# A minibinder for a probable dihydroxyacetone kinase regulator

Our target is a probable dihydroxyacetone kinase regulator from Pseudomonadota.

Target sequence: MTLSRNKSPDLRVVKTHKAIREAFIILLSEQEYNDIAIQAILERAKVNRATFYKYYSGKGDLAGQMIDDFKQEVSQLFQDRLNADSQMLQMIMENHSQKLFERRQEMLALWKIRTQHHNLYHDMFLMGKQNFIELAKKQKATDYLTAEAIDYQATMMATIFMASFKYYFEKDLPIPADLKVEWEQMLIITMS

Starting binder sequence: MKTEEEEIRELVEKVVEILRKQGAEISEEDVEVYIKTAKIWVKFWFKHGPLAYIFLVVLSVLSQ

Modelled complex:
Amino acid sequence: MTLSRNKSPDLRVVKTHKAIREAFIILLSEQEYNDIAIQAILERAKVNRATFYKYYSGKGDLAGQMIDDFKQEVSQLFQDRLNADSQMLQMIMENHSQKLFERRQEMLALWKIRTQHHNLYHDMFLMGKQNFIELAKKQKATDYLTAEAIDYQATMMATIFMASFKYYFEKDLPIPADLKVEWEQMLIITMS
Amino acid sequence: MKTEEEEIRELVEKVVEILRKQGAEISEEDVEVYIKTAKIWVKFWFKHGPLAYIFLVVLSVLSQ
């Protein structure tokens, strides 16, 4: 619970979390996770040490909470896909693309964290892979594909999916709605 | 007006035609599996799905 002096969401608590998290995102874009000192976070966020430790027990806790928050959004996006009917799918996918694009700097920064306890990149890969497997089962793919074939395709789709986010978001671009020409050119090159 | 399913079938048939001209042995049963599988990829990634999938099919066939 918040310790604020009013009943609405405490705007000072919200602003403090935002300042700390934005400072951390900027520092991750500039240097390796392991090289980031808490003092650097405090200075960039313009918060004192007591305030930081009121909300986070350390850099690992900050990273973990940010990663968990991002994973929860990604989990919901994949759940929406599982429940979508054909008529709504385009709108849902466009909404998902926009939501992830708006948070691209945060996503790319958190992807730089690859420790024993925190690996958002790997977590998102596994979430995408599992989502594909669930969609395949829902479409009765086991009637004509082996479990091994489904696993292979899920792995490849998740790999391509993650690579596409990295490629476009690093350029400050959303994934294009339609890459038909680009894929067709690649097919032509591959088959020539 | 083309449906999504018609677009998938056209894509698969066009690529299979090219592969067959290059000597690939692709049965009509294989073609139907490709089409069904591409529909799964649509559910995951919409417009990008079928193209990405058929690219993997091409790579698999050419690596034989």

Everything we say about binding, structures and outcomes alike, comes from computational prediction rather than measurement.

## The binder's loop region and the target's C-terminal end

Our first design makes two changes, Gln22Lys and Phe46Gly. Gln22, in the binder's helix 1, hydrogen-bonds to the backbone of target Met191. Phe46, in the loop after helix 2, rests against target Leu89, Gln90 and Met93.

The calculation favors the pair over the start, so this becomes the incumbent, the design we build on. Lys22 keeps the hydrogen bond and also lies against Met191, while Gly46 gives up most of the loop contact. Nearby, binder His48 gains a hydrogen bond to the backbone of target Ala177. We cannot credit either change alone.

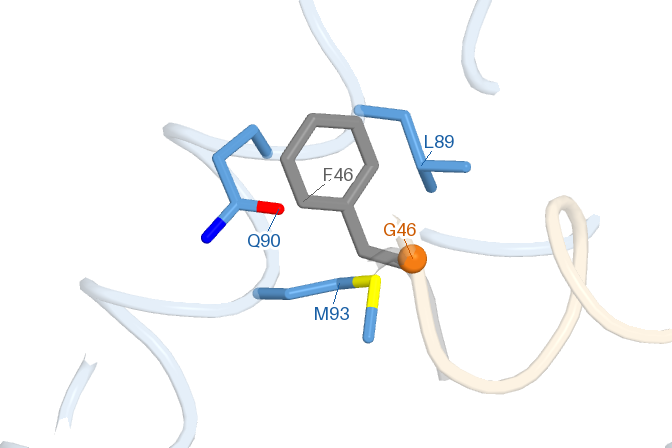
Phe46Gly is shown with the old side chain in gray, the new residue in orange, and target Leu89, Gln90 and Met93 in blue. The close-ups each come from a single predicted structure, whose polar contacts are dashed; the description keeps to bonds found in a majority of the models.

Next, Ile18Val shortens a helix 1 side chain that touches target Met191. Predicted binding is essentially unchanged, and the incumbent stays. Valine still reaches the methionine, so the extra carbon seems dispensable.

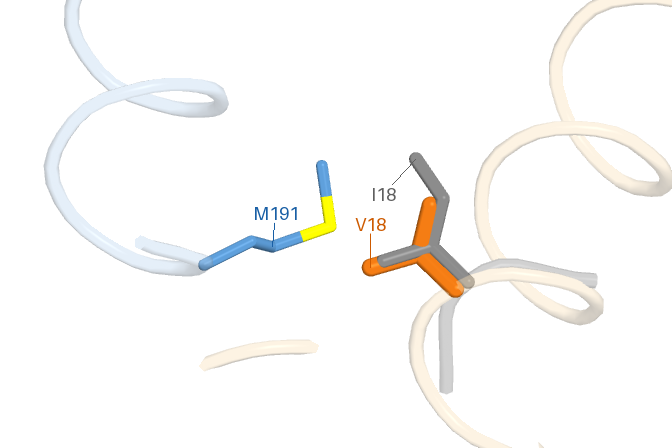
Ile18Val is shown beside target Met191.

Now consider Val42Gln, in helix 2, where the valine only grazes target Leu89. This change is predicted to boost binding, and we carry it forward. The glutamine makes no lasting contact with the target, but binder Trp45 shifts from target Trp183 toward Phe161 and Ser164. The benefit may be indirect, since the contacts at position 42 don't explain it.

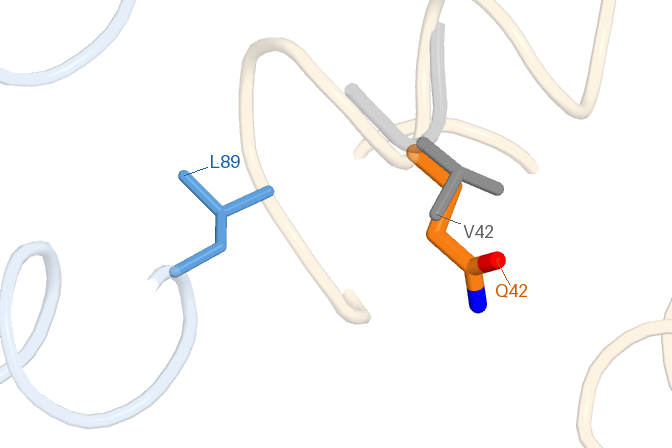
Val42Gln is shown with target Leu89.

In helix 3, Leu62Met replaces a leucine lying against target Thr190 and Met191. The calculation has no real preference, so we keep leucine. The new methionine touches only Met191, which suggests that this position needs no exact fit.

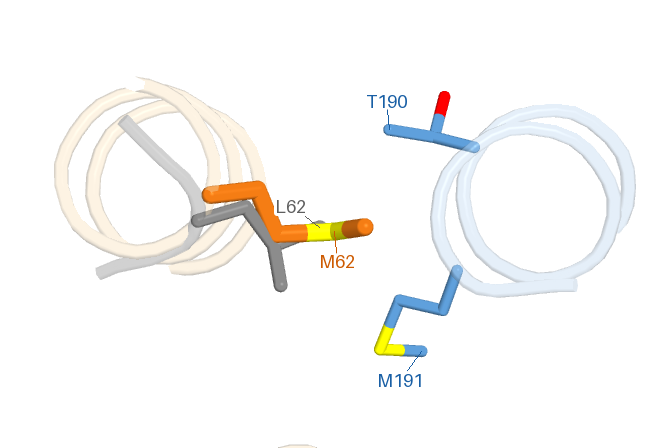
Leu62Met is shown with target Thr190 and Met191.

Back in helix 1, Leu19Arg alters a residue that just brushes target Met191. Predicted binding is far weaker, and we drop the change. Arginine finds no stable partner on the target, and binder Lys22 loses its packing against Met191. That seems too little for so large an effect. Perhaps the leucine supports the binder's own core, where a charge would be costly.

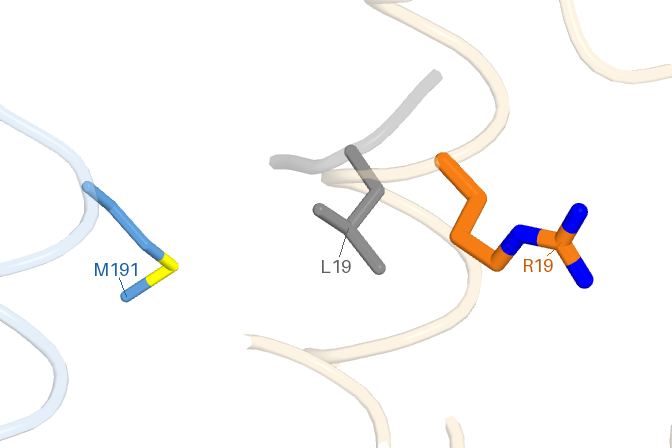
Leu19Arg is shown near target Met191.

## The hydrophobic patch and its flanks

The next design combines Trp45Phe and Leu62Gln. Trp45, at the end of helix 2, sits against target Met157, Ile160, Phe161 and Ser164, while Leu62 meets target Thr190 and Met191. Predicted binding holds level, and the incumbent remains. Phe45 keeps the hydrophobic partners, though not the serine, and Gln62 hydrogen-bonds to the backbone of Thr190. A smaller aromatic ring appears adequate, at least in this pairing.

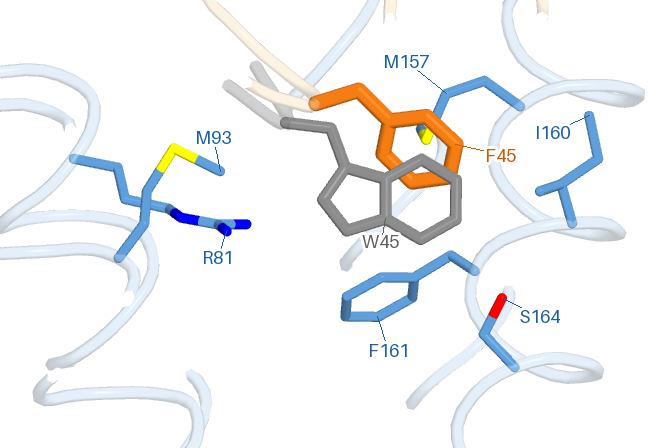
Trp45Phe is shown among target residues including Met157, Ile160, Phe161 and Ser164.

What about Lys22Ser? The lysine both leans on target Met191 and hydrogen-bonds to its backbone. The design is predicted to bind about as well as the incumbent, so lysine stays. Serine makes no persistent contact, which suggests that these interactions contribute little, perhaps because water competes for an exposed hydrogen bond.

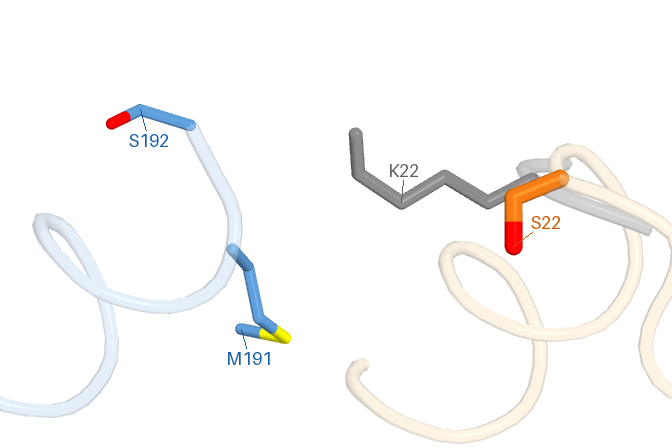
Lys22Ser is shown with target Met191 and Ser192.

Lys36Phe takes us to a helix 2 lysine that lies against target Tyr144. This change is disfavored by the calculation, and we leave it behind. Phenylalanine touches target Ala141 as well as Tyr144, but binder Val33 loses its contact with that tyrosine, and binder Trp45 trades target Met157 and Ser164 for Trp183. A rigid ring may disturb the seating of the helix, even while adding a contact of its own.

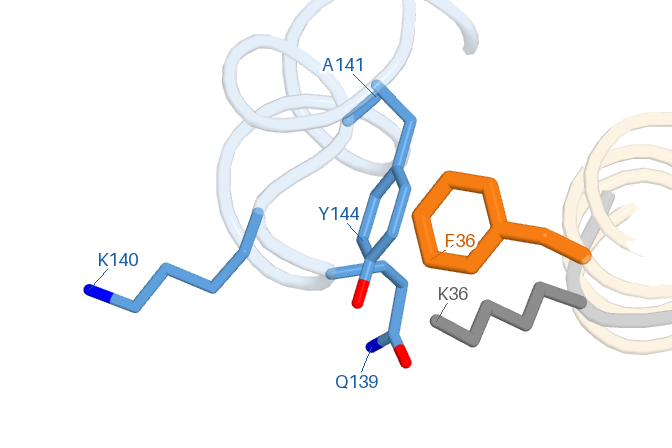
Lys36Phe is shown with target Gln139, Lys140, Ala141 and Tyr144.

Now we take Trp45Gly together with Ala52Pro. The tryptophan covers the target patch around Ile160 and Phe161, and the alanine, in helix 3, touches target Trp183. The pair is predicted to diminish binding severely, and neither change is kept. The calculation can no longer place the binder reliably. Glycine removes a large hydrophobic surface, and proline tends to break a helix, so either or both could be responsible.

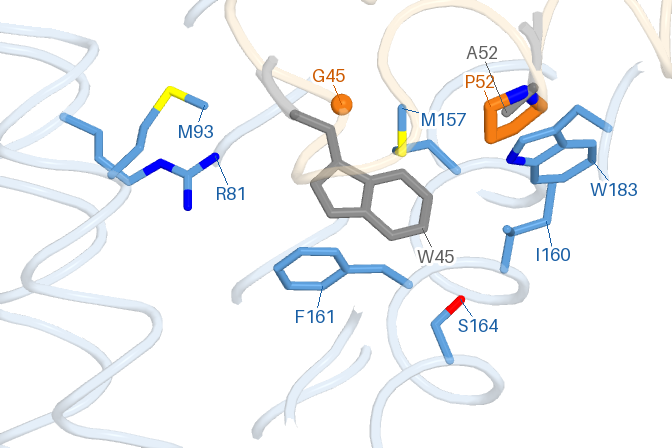
Trp45Gly and Ala52Pro are laid onto the earlier design's pose, with target residues including Met157, Ile160, Phe161 and Trp183.

## Helix 3 and the surface around target Trp183

His48Gln sits at the beginning of helix 3. In the incumbent, the histidine hydrogen-bonds to the backbone of target Pro176 and touches Asp178 and Leu179.

This design is predicted to bind more tightly and becomes the incumbent. Glutamine hydrogen-bonds to the backbone of target Leu179 and nestles against that leucine and Trp183. Binder Trp41, Trp45 and Leu51 also gain contacts with target Ile160, Trp183 and Glu184, respectively. The flexible amide plausibly reaches a backbone partner that lets its neighbors settle more snugly.

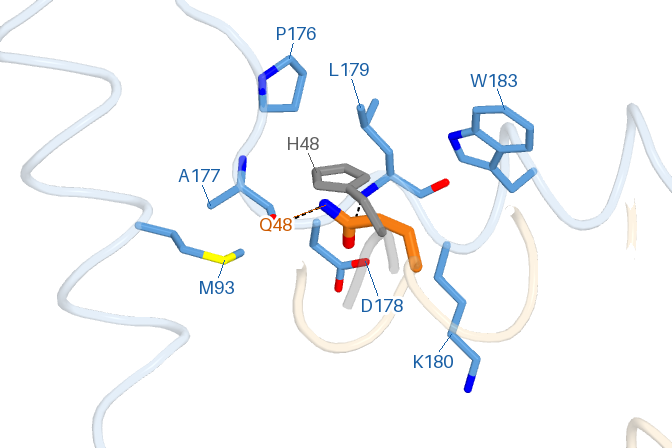
His48Gln is shown with target residues including Pro176, Asp178, Leu179 and Trp183.

One turn along, Leu51Pro replaces a side chain in contact with target Lys180, Trp183 and Glu184. The calculation strongly disfavors it, and leucine stays. No trustworthy bound arrangement emerges. Proline lacks both leucine's reach and the backbone hydrogen that a helix uses for bonding, so it probably damages the contact and the helix together.

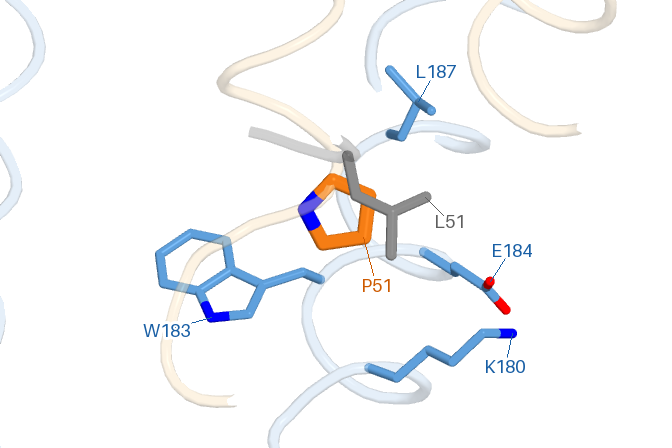
Leu51Pro is shown with target Lys180, Trp183, Glu184 and Leu187.

## Helix 2 and the adjoining loop

Our next design pairs Glu4Ser with Trp41Phe. Glu4, early in helix 1, scarcely reaches target Ser86. Trp41, in helix 2, contacts target Phe132, Gln153, Met157 and Ile160, and hydrogen-bonds to Gln153.

Predicted binding is much the same, so the incumbent stands. Ser4 has no regular partner on the target. Phe41 retains Phe132, Gln153 and Met157 but loses Ile160 and the hydrogen bond, and binder Tyr53 parts from Gln153. Aromatic packing may matter more here than the hydrogen bond.

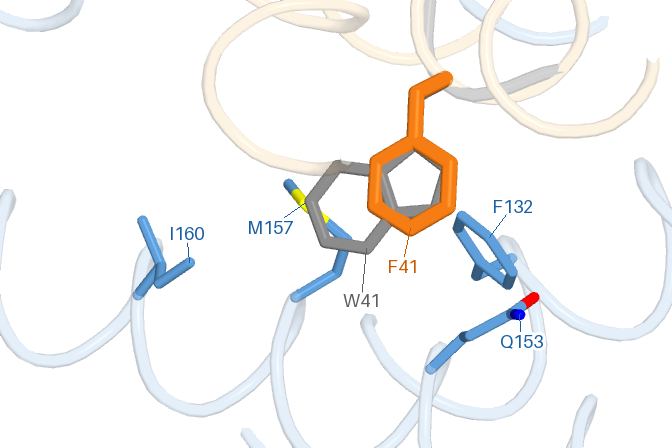
Trp41Phe is shown with target Phe132, Gln153, Met157 and Ile160.

Gly46Phe restores the original loop residue, where glycine only skims target Leu89 and Met93. The calculation is indifferent, and we retain glycine. The ring regains target Leu89, Gln90 and Met93, while binder Trp41 loses target Ile160 and binder Phe44 loses target Phe78. These effects may cancel. In this background, then, glycine has no clear advantage, and the gain in our first design remains unassigned.

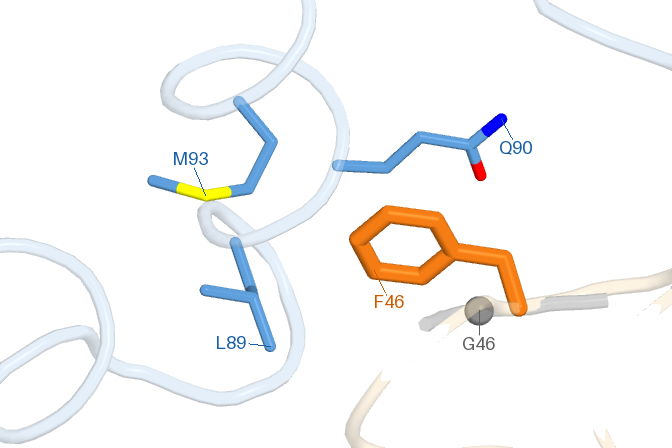
Gly46Phe is shown with target Leu89, Gln90 and Met93.

With Trp41Ser, a small polar group replaces the ring that spans target Phe132, Gln153, Met157 and Ile160. Predicted binding is weaker, so we keep tryptophan. Serine hardly reaches Phe132 and Met157, and binder Gln48 loses its hydrogen bond to target Leu179 and its contact with Trp183. The likely cost is unfilled space, with effects that spread to helix 3.

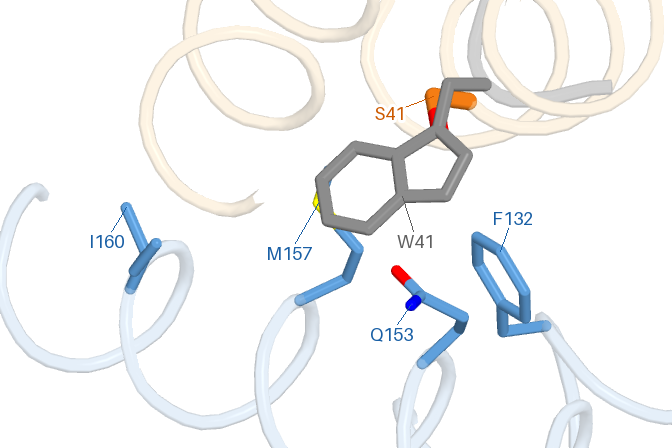
Trp41Ser is shown beside target Phe132, Gln153, Met157 and Ile160.

Now put Trp41Phe together with Gln48His. The tryptophan occupies that same patch around target Phe132, and the glutamine engages target Leu179 and Trp183. This design is predicted to bind more weakly, and we set it aside. Phe41 makes the contacts we saw before, while His48 returns to the backbone of target Pro176 and no longer touches Trp183. Since Trp41Phe is tolerated alongside Glu4Ser, and His48Gln is favored on its own, histidine is the likelier cause.

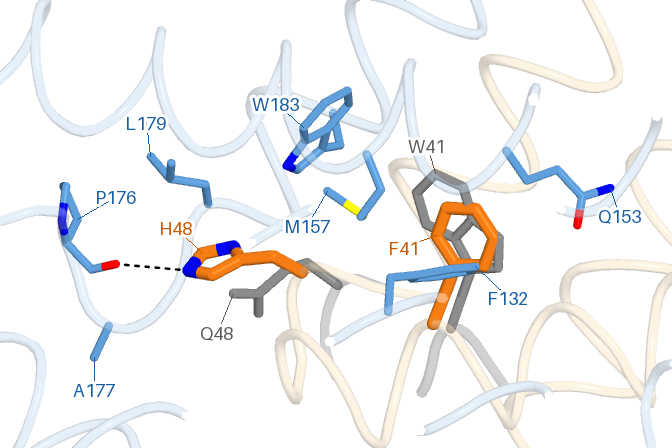
Gln48His and Trp41Phe are shown with target residues including Phe132, Gln153, Pro176, Leu179 and Trp183.

Trp41Val puts a short, branched hydrophobic residue in place of the ring that meets target Phe132, Gln153, Met157 and Ile160. It is predicted to diminish binding greatly, and the incumbent holds. Valine touches only Phe132 and Met157, and binder Gln48 again loses its hydrogen bond. Hydrophobicity alone appears insufficient. The contacts don't explain why the penalty exceeds serine's, although branching next to the backbone can be awkward in a helix.

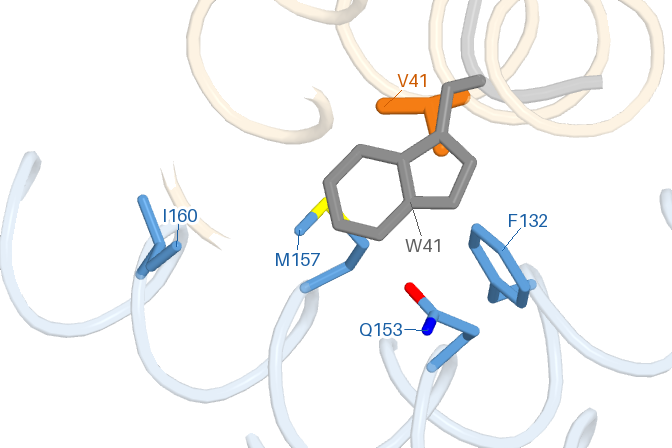
Trp41Val is shown among target Phe132, Gln153, Met157 and Ile160.

Lys36Val and Lys43Ser shorten two helix 2 side chains, which lie against target Tyr144 and Gln139, respectively. The pair is disfavored by the calculation, so both lysines stay. Val36 still touches Tyr144, and Ser43 meets target Leu135 and hydrogen-bonds to Gln139. However, binder Val33 loses Tyr144, and binder Ile40 loses Gln139. Long, flexible side chains may suit this edge better, but we cannot separate the two changes.

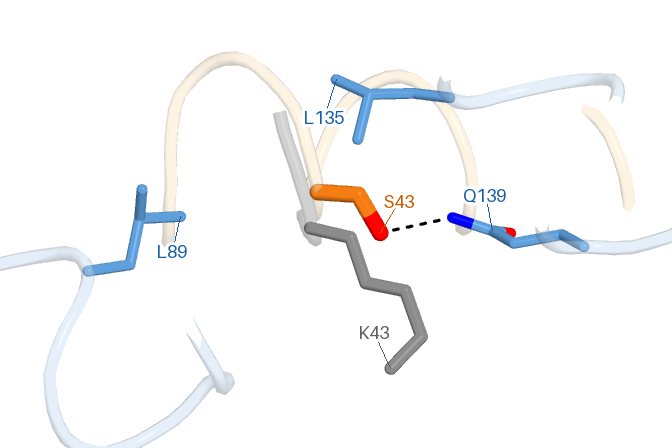
Lys43Ser is shown with target Leu89, Leu135 and Gln139.

## The whole interface

The best design overall carries Gln22Lys, Val42Gln, Phe46Gly and His48Gln. Its predicted binding is far stronger than that of the start, and its interface is modelled with confidence.

Final binder sequence: MKTEEEEIRELVEKVVEILRKKGAEISEEDVEVYIKTAKIWQKFWGKQGPLAYIFLVVLSVLSQ

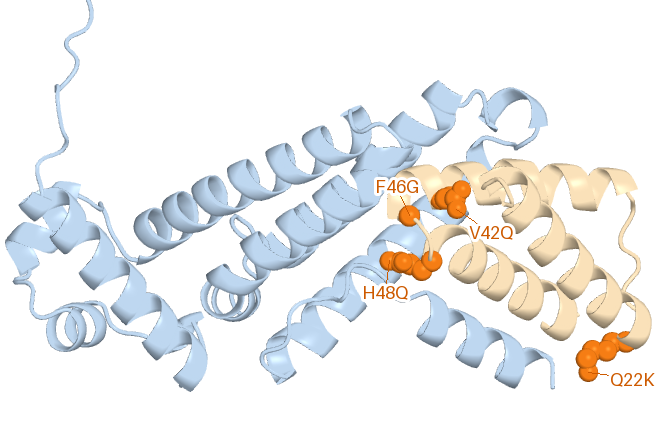
The final complex is shown with the target in pale blue, the binder in pale orange, and the side chains that differ from the start as orange spheres.

So what does this target want? The predictions favor a broad hydrophobic face built from binder helices 2 and 3. Binder Ile40, Trp41, Phe44 and Trp45 cover the target surface around Phe132, Met157 and Phe161, while binder Leu51, Ala52, Phe55 and Val58 follow the target helix bearing Trp183 and Leu187. Several of these positions are never varied, so their roles rest on modelled contacts alone.

At binder position 41, the predictions favor a large aromatic side chain. Phenylalanine is tolerated there and at 45, in each case within a paired change. They prefer glutamine to histidine at 48, where it bonds to the target backbone, and glutamine to valine at 42, for reasons that remain unclear. Positions 18, 22, 46 and 62 accept the alternatives we have seen.

The predictions argue against small residues at 41, arginine in place of Leu19, phenylalanine at 36, and shortening Lys36 and Lys43 together. They also favor keeping helix 3 free of proline, with the clearest evidence at position 51.